# Notes on an antibody Fv against a Bacteroidales peptidase

The surface covered by this binder is a mixed one: greasy patches lie among several lysines, with a single acidic residue near the middle. It belongs to a peptidase from Bacteroidales, and the sequence used may be only one domain of it. The binder is an antibody Fv, with heavy chain HC and light chain LC.

Target sequence: MFVMAKYLWKVDVVKNAGQLVKGMTVEIIMENTSAKPQAKHIIEAIKNKYGVTVSSCHCTTSNFNFQKLS

Starting binder: VH: EVQLQQSGTVLARPGASVKMSCEASGYTFGFQRIHWVKQRPGQGLEWIGAINVIFGSPSYIQKFKGKAKLTAVTSTTSVYMELSSLTNEDSAVYYCTLNEGPNGDTYWGQGTLVTVSA VL: EIVLTQSPVTLSVTPGDSVSLSCRASRDVILLLHWFQQTSHESPRLLIKYAKIPVSGIPSRFSGSGSGTDFTLSINSVETEDFGMYFCQQELSTTLTFGGGTKLEIK

Modelled complex:
Amino acid sequence: MFVMAKYLWKVDVVKNAGQLVKGMTVEIIMENTSAKPQAKHIIEAIKNKYGVTVSSCHCTTSNFNFQKLS
Amino acid sequence: EVQLQQSGTVLARPGASVKMSCEASGYTFGFQRIHWVKQRPGQGLEWIGAINVIFGSPSYIQKFKGKAKLTAVTSTTSVYMELSSLTNEDSAVYYCTLNEGPNGDTYWGQGTLVTVSA
Amino acid sequence: EIVLTQSPVTLSVTPGDSVSLSCRASRDVILLLHWFQQTSHESPRLLIKYAKIPVSGIPSRFSGSGSGTDFTLSINSVETEDFGMYFCQQELSTTLTFGGGTKLEIK
């Protein structure tokens, strides 16, 4: 039986940067990896949840708080 | 203190339309969305849709597309929901809610009662 | 569409009893399941986020468990203020659907 590992992360924006606004929160599912979400995952999640396009140059680790929920 | 103030009770006839409001105060909006939820008497909660107060980008659950229309007025930080082609199935309390207030807190309006009768 | 089925529909208990309320999702929602309380004809309030995380200020007698498709809200030693409706809500899809609710009433 094959089991796919899914890890749920809560990512909070903690600093304003470009279109990132402090207080934004996204929930991101990482499949088959325990690594935290990368810029591309955060950008997609923010676009899906808020309709806002964020540049990768603003997605530095210090702009976020990462909380692994699972 | 964040408050969501909803418009008053509506008595309507079948086939008519109603427009209700949700005015937000005590918070500077940006990315936040106002959600709308239906609750028929003695029944559960039913999510209708949401709209961003600033950008006015509404989204709806399929059941309410064409039934509900969400609009926003930035200058008053107000959201409006219009329900069309009313039937007795539309008789309910309608709540507006903000899930992303200060510190991630959740706020609910007091509800607007809509009664549809012949 | 994700369907959430809550059971029982009604649960009659005496203050001091401990209870469990069930929410079953039609597909895997991982931990993207929240619990709301609605008492005394008031607007609903959030109790539990992400299946298991209590909201600040919520009494410790409330706890959540489960993942995937089967979720439980537990209330240890029900108090008179706890009677009312309880709803689960999923957040996996952008259409944040609710369960039908469980009514917790005094026996």

Residues are numbered sequentially along each chain as shown, not by an antibody numbering scheme. Structures and binding changes alike were computed, the latter from a structure prediction model's own confidence in each variant's interface; nothing was measured.

In the starting model, HC lay over target Val21, Gly23, Met24 and the helix residues Lys49 and Tyr50. LC covered the strand residues Lys6, Leu8, Lys10, Glu27 and Ile29, along with Leu69 and Ser70 near the target's C-terminal end. In each round, mutations were tried on the parent sequence, meaning the best design so far.

Round 1. The mutation was LC Leu92→Phe, in CDR-L3. Leu92 made only marginal contact with target Ile29. Consider LC Leu92→Phe, which tended to leave predicted binding alone. The parent sequence was kept. Phe92 did rest against Ile29 more fully, as a larger side chain might, but this contact at the rim probably added little to the whole.

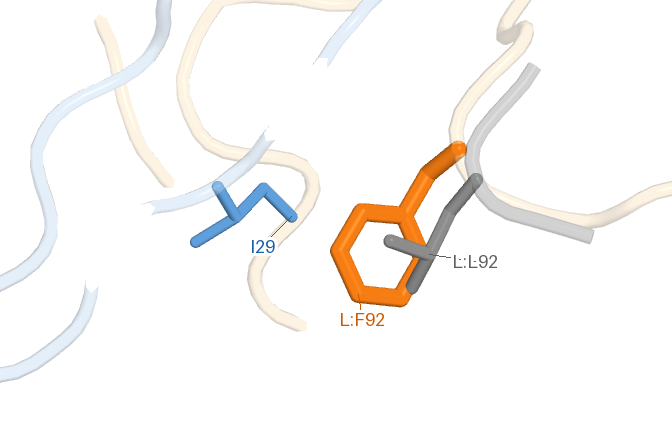
Close-up of LC Leu92→Phe beside target Ile29, with the old side chain gray, the new one orange and the target blue. Each close-up shows one of several predicted models, with close polar atoms joined by dashes; the text follows the consensus of the predictions, so the two can differ.

Round 2. The mutation was LC Pro54→Arg, in CDR-L2, where the proline had no lasting contact with the target. Once LC Pro54→Arg was introduced, the binder became, by prediction, neither tighter nor weaker, and the parent sequence stood. Arg54 found no partner either. Elsewhere, LC Asp28 lost its salt bridge with target Lys6, while LC Lys49 no longer crowded the like-charged target Lys10. One favorable and one unfavorable charge pairing disappeared together, which may be why little changed overall.

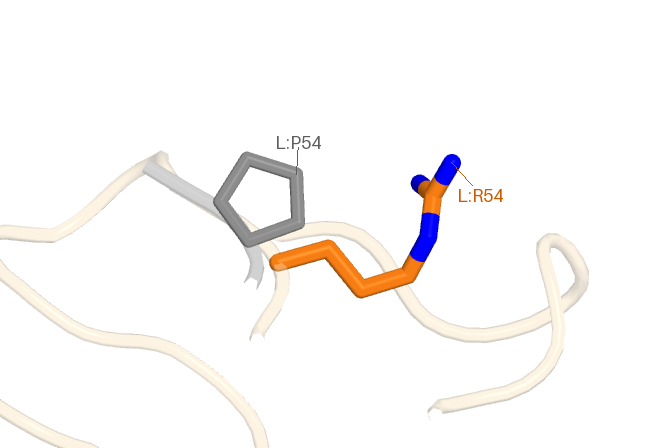
Close-up of LC Pro54→Arg, with no target residue close enough to be drawn.

Round 3. Two neighbors in CDR-H3 changed together: HC Glu100→Asn/Gly101→Tyr. Glu100 formed a salt bridge with target Lys49 and both hydrogen-bonded to and lay against target Tyr50; Gly101 touched nothing. When we introduced the pair, what we saw was looser predicted binding, so the parent sequence was retained. Asn100 kept a hydrogen bond to Lys49 but lost Tyr50, and Tyr101 made no contact. Asparagine has no charge to offer a lysine, a plausible part of the loss, though the two mutations cannot be separated here.

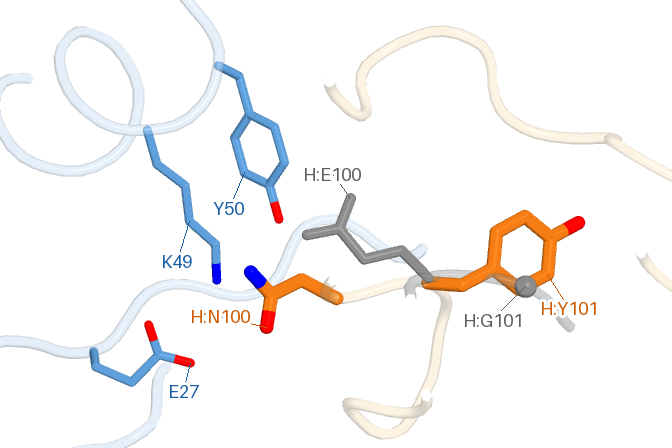
Close-up of HC Glu100→Asn/Gly101→Tyr with target Glu27, Lys49 and Tyr50.

Round 4. The mutation was LC Tyr50→Phe, in CDR-L2, which removes a single hydroxyl. Tyr50 lay across target Lys10, Glu27 and Leu69 and hydrogen-bonded to Glu27. Record for LC Tyr50→Phe. Predicted outcome: loss of affinity. The mutation was dropped. The model could not place Phe50 reliably, so there are no new contacts to compare. Phenylalanine keeps the aromatic ring but cannot make the side-chain hydrogen bond to Glu27, and that is the likeliest reason.

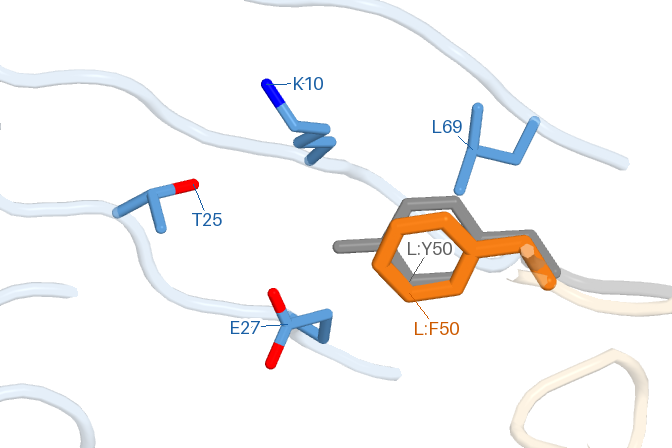
Close-up of LC Tyr50→Phe with target Lys10, Thr25, Glu27 and Leu69.

Round 5. Three mutations came together: HC Phe31→Trp/Arg33→Ser in CDR-H1 and LC Asp28→Asn in CDR-L1. Phe31 covered target Val21, Gly23, Met24 and Tyr50, Arg33 just reached target Lys49, and Asp28 held a salt bridge with target Lys6. The effect of this trio on predicted binding was strongly negative, and the parent sequence was left unchanged. None of the three new side chains settled into a trustworthy position. Asn28 lacks the charge that Asp28 offered Lys6, which may have contributed, but the blame cannot be divided.

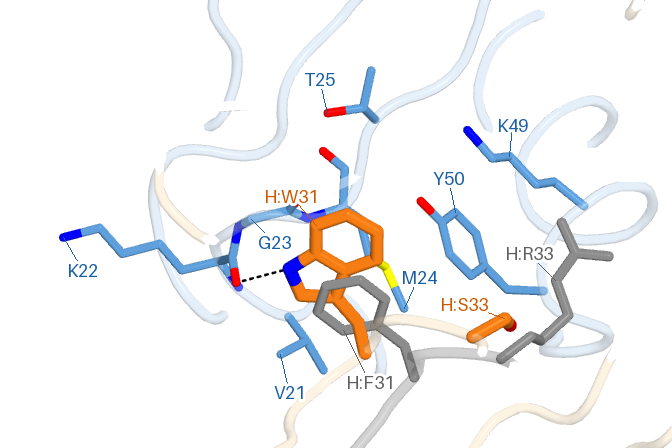
Close-up of HC Phe31→Trp/Arg33→Ser with target Val21, Lys22, Gly23, Met24, Thr25, Lys49 and Tyr50.

Round 6. Again three positions changed: HC Phe31→Tyr/Arg33→Ile and LC Leu92→Asn. In the parent sequence, Phe31 covered Val21, Gly23, Met24 and Tyr50 of the target, while Arg33 and Leu92 made only slight contact with Lys49 and Ile29. Consider this set, which tended to leave predicted binding alone; it was not carried forward. Tyr31 kept Val21 and Met24, Ile33 gained contact with Lys49 and Tyr50, and Asn92 touched nothing. HC Glu100 lost its packing against Tyr50, and LC Leu31 lost target Leu69. Gains and losses may simply have balanced.

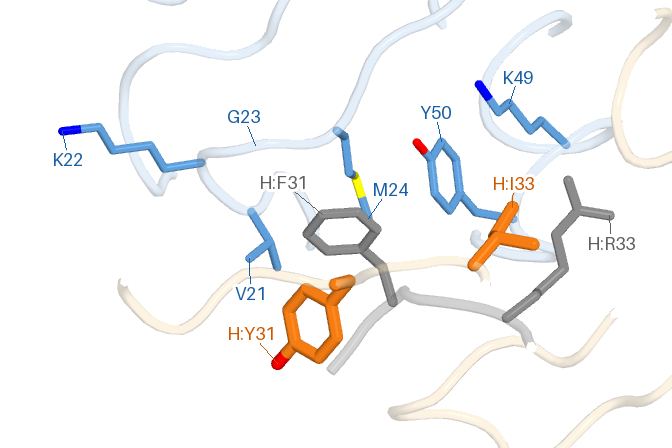
Close-up of HC Phe31→Tyr/Arg33→Ile with target Val21, Lys22, Gly23, Met24, Lys49 and Tyr50.

Round 7. The mutation was LC Ile30→Val, in CDR-L1, a trim of one methylene group. Ile30 sat against target Lys6 and Ile29. Once LC Ile30→Val was introduced, the binder became, by prediction, a tighter binder, and Val30 entered the parent sequence. Val30 touched the same two residues, so the contacts do not explain the gain. A slightly slimmer side chain may fit this spot more easily.

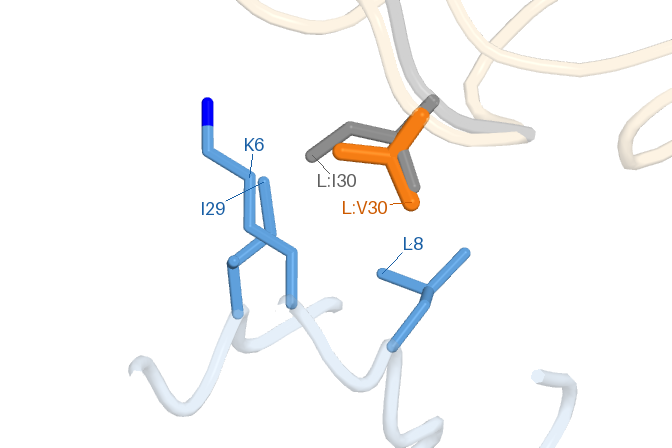
Close-up of LC Ile30→Val with target Lys6, Leu8 and Ile29.

Round 8. The same position was trimmed further, LC Val30→Ala. Val30 rested on target Lys6 and Ile29. When we introduced LC Val30→Ala, what we saw was looser predicted binding, and Val30 stayed. Ala30 only grazed Lys6 and Leu8. LC Asp28 gained a backbone hydrogen bond to Lys6, but LC Leu31 lost Leu69. Alanine is probably too small to fill the space.

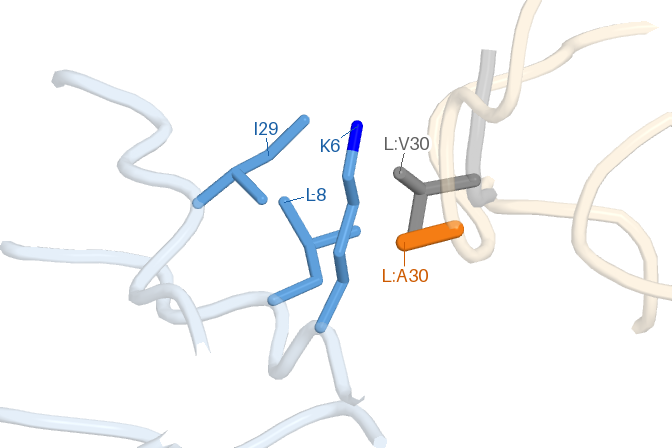
Close-up of LC Val30→Ala with target Lys6, Leu8 and Ile29.

Round 9. Two mutations were made in CDR-H2, HC Asn52→Ala/Ser57→Tyr, at positions where neither old residue had a lasting target contact. Record for HC Asn52→Ala/Ser57→Tyr. Predicted outcome: gain of affinity. Both joined the parent sequence. Ala52 now met target Tyr50, and Tyr57 covered Tyr50 and Gly51. HC Arg33 also gained contact with target Lys49, and HC Phe55 with Met24. A large aromatic at 57 suits the exposed ring of Tyr50, though the pair was never split.

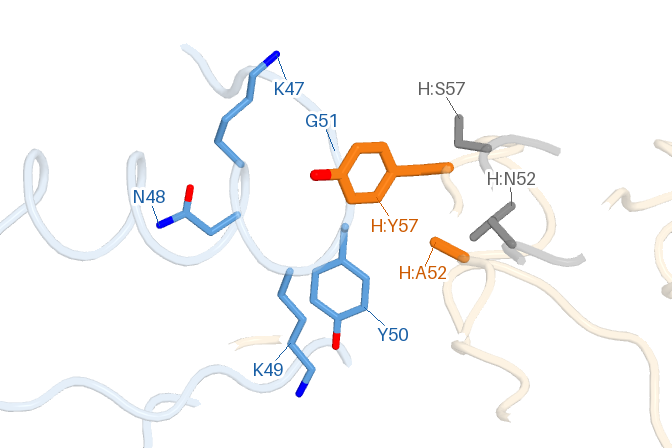
Close-up of HC Asn52→Ala/Ser57→Tyr with target Lys47, Asn48, Lys49, Tyr50 and Gly51.

Round 10. The mutation was HC Gly101→Tyr alone, in CDR-H3. Gly101 touched nothing on the target. The effect of HC Gly101→Tyr on predicted binding was negative, and Gly101 was kept. Tyr101 made no target contact of its own, while HC Phe31 lost Val21 and Tyr50. The added bulk may have disturbed its surroundings without earning anything in return.

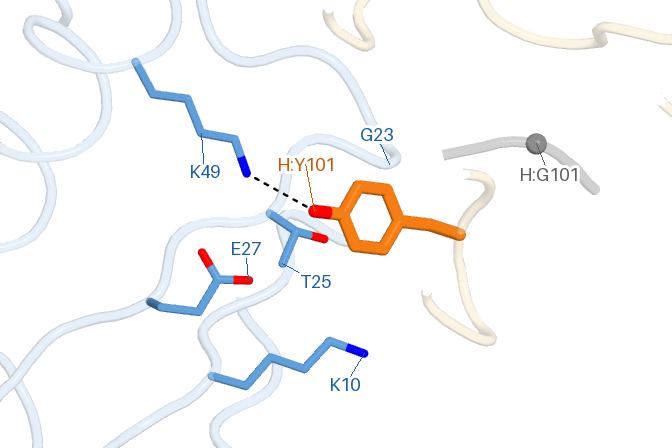
Close-up of HC Gly101→Tyr, the old binder laid onto the new pose, with target Lys10, Gly23, Thr25, Glu27 and Lys49.

Round 11. Three contact residues changed at once: HC Tyr57→Leu and LC Val30→Pro/Tyr50→Leu. HC Tyr57 covered target Tyr50 and Gly51, Val30 met Lys6 and Ile29, and LC Tyr50 lay on Glu27 and Leu69 with a hydrogen bond to Glu27. Consider this trio, which tended to worsen predicted binding by a large margin; the parent sequence stayed put. No new side chain could be placed with confidence. Leucine cannot replace LC Tyr50's hydrogen bond, one likely contributor among three.

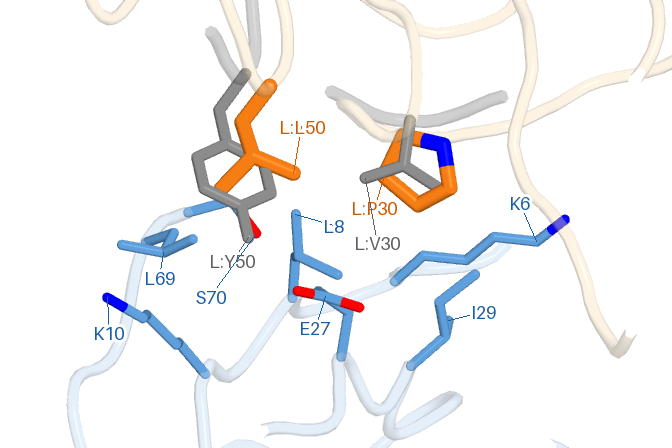
Close-up of LC Val30→Pro/Tyr50→Leu with target Lys6, Leu8, Lys10, Glu27, Ile29, Leu69 and Ser70.

Round 12. The mutation was HC Asn99→Val, in CDR-H3, where the asparagine had no lasting target contact. Once HC Asn99→Val was introduced, the binder became, by prediction, a weaker binder, and Asn99 was retained. Val99 touched nothing either, but HC Tyr57 lost its contact with target Tyr50. The effect was therefore probably indirect; the contacts do not show how it arose.

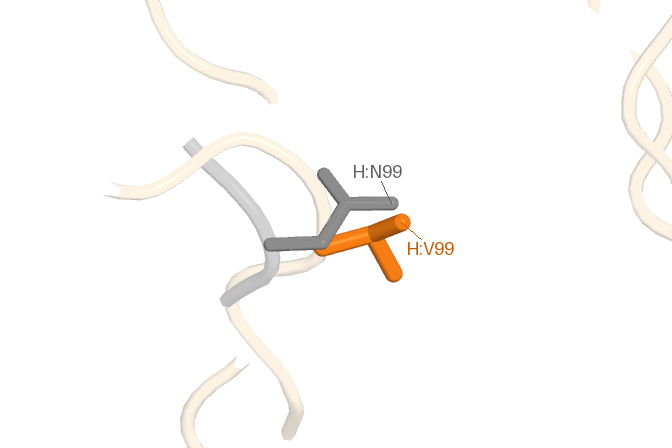
Close-up of HC Asn99→Val, with no target residue close enough to be drawn.

Round 13. Three mutations were combined: HC Pro58→Thr/Gly101→Tyr and LC Thr94→Arg. Pro58 and Gly101 had no lasting contact, and Thr94, in CDR-L3, sat against target Asn48. When we introduced all three, what we saw was tighter predicted binding, and the set was carried forward. Tyr101 now lay on target Asp12 and Gly23, Thr58 touched nothing, and Arg94 only skirted Asn48. HC Phe31 lost Gly23 and LC Leu31 lost Leu69. Tyr101's new contacts may have helped, but the same tyrosine alone did poorly in round 10, so it cannot take the credit by itself.

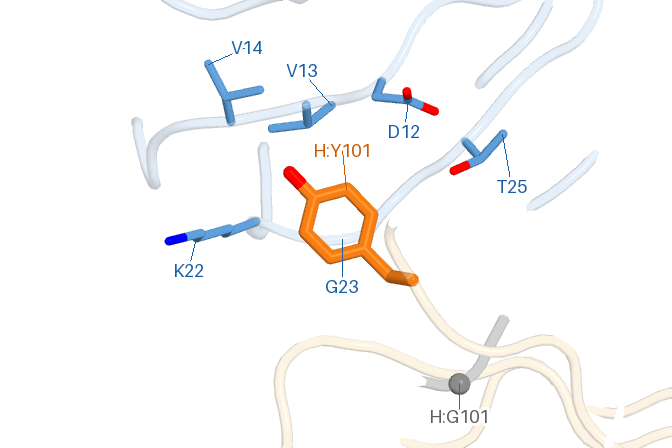
Close-up of HC Gly101→Tyr, the old binder laid onto the new pose, with target Asp12, Val13, Val14, Lys22, Gly23 and Thr25.

Round 14. The mutation was LC Glu91→Ser, in CDR-L3. Glu91 sat near target Glu27, acid facing acid. Record for LC Glu91→Ser. Predicted outcome: gain of affinity. Ser91 entered the parent sequence. It made no lasting contact, so the benefit more likely came from removing a repulsion than from any new attraction.

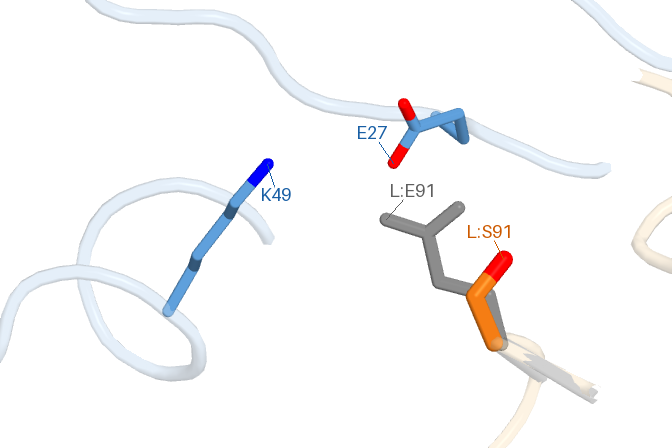
Close-up of LC Glu91→Ser with target Glu27 and Lys49.

Round 15. Three positions changed: HC Phe31→Ser/Arg33→Leu and LC Leu32→Ala. Phe31 touched target Val21, Arg33 lay on Lys49 and Tyr50 despite sharing Lys49's positive charge, and Leu32 covered Leu8 and Glu27. The effect of this trio on predicted binding was negative, and the parent sequence was unchanged. Ser31 still met Val21 and Met24, and Leu33 kept Lys49 and Tyr50, but Ala32 only brushed Leu8 and Glu27. HC Ala52 also lost Tyr50. The shrunken side chain at LC 32 is a plausible weak point, though not an isolated one.

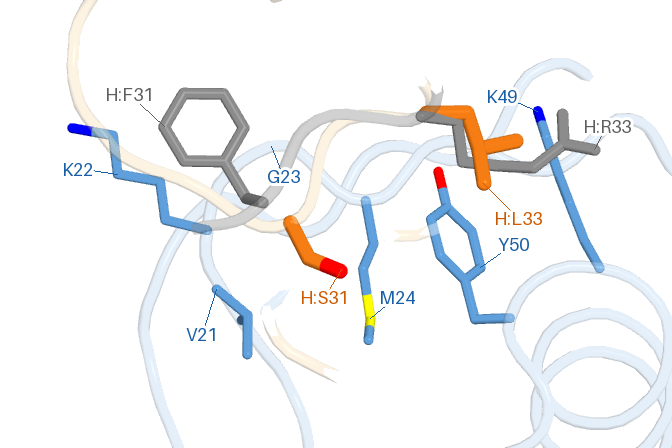
Close-up of HC Phe31→Ser/Arg33→Leu with target Val21, Lys22, Gly23, Met24, Lys49 and Tyr50.

The overall best was the parent sequence left by round 14, predicted to bind far better than the start. It carried HC Asn52→Ala/Ser57→Tyr/Pro58→Thr/Gly101→Tyr and LC Ile30→Val/Glu91→Ser/Thr94→Arg.

Final binder: VH: EVQLQQSGTVLARPGASVKMSCEASGYTFGFQRIHWVKQRPGQGLEWIGAIAVIFGYTSYIQKFKGKAKLTAVTSTTSVYMELSSLTNEDSAVYYCTLNEYPNGDTYWGQGTLVTVSA VL: EIVLTQSPVTLSVTPGDSVSLSCRASRDVVLLLHWFQQTSHESPRLLIKYAKIPVSGIPSRFSGSGSGTDFTLSINSVETEDFGMYFCQQSLSRTLTFGGGTKLEIK

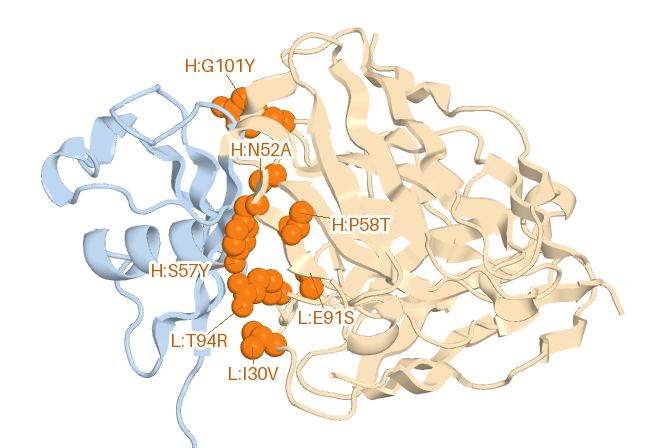
The whole final complex, target pale blue and binder pale orange, with the side chains that differ from the start as orange spheres.

What does this target want from a binder? The clearest need was at LC 50, where the predictions favored a tyrosine that lies on target Lys10, Glu27 and Leu69 and hydrogen-bonds to Glu27; losing the hydroxyl alone was costly. At LC 30 they favored a mid-sized greasy side chain: valine did better than isoleucine, and alanine did worse. Near Glu27 they disfavored a second acid, and serine at LC 91 was preferred. LC Asp28 offers target Lys6 a matching charge, and LC Leu32 covers Leu8; both look worth keeping, although each was replaced only in company.

On the heavy chain, the predictions favored HC Ala52 and Tyr57 together against target Tyr50. HC Tyr101 reached Asp12, Lys22 and Gly23 in the final model, but it helped only alongside HC Thr58 and LC Arg94. HC 31 accepted tyrosine in one neutral combination, while the sets with tryptophan or serine did worse, so an aromatic of modest size is the cautious choice. HC Arg33 sits near a like charge, yet no set that replaced it did better. LC 92 tolerated change. The things to avoid are acids beside Glu27, undersized side chains in the greasy patches, and casual changes at HC Asn99, which mattered without touching the target.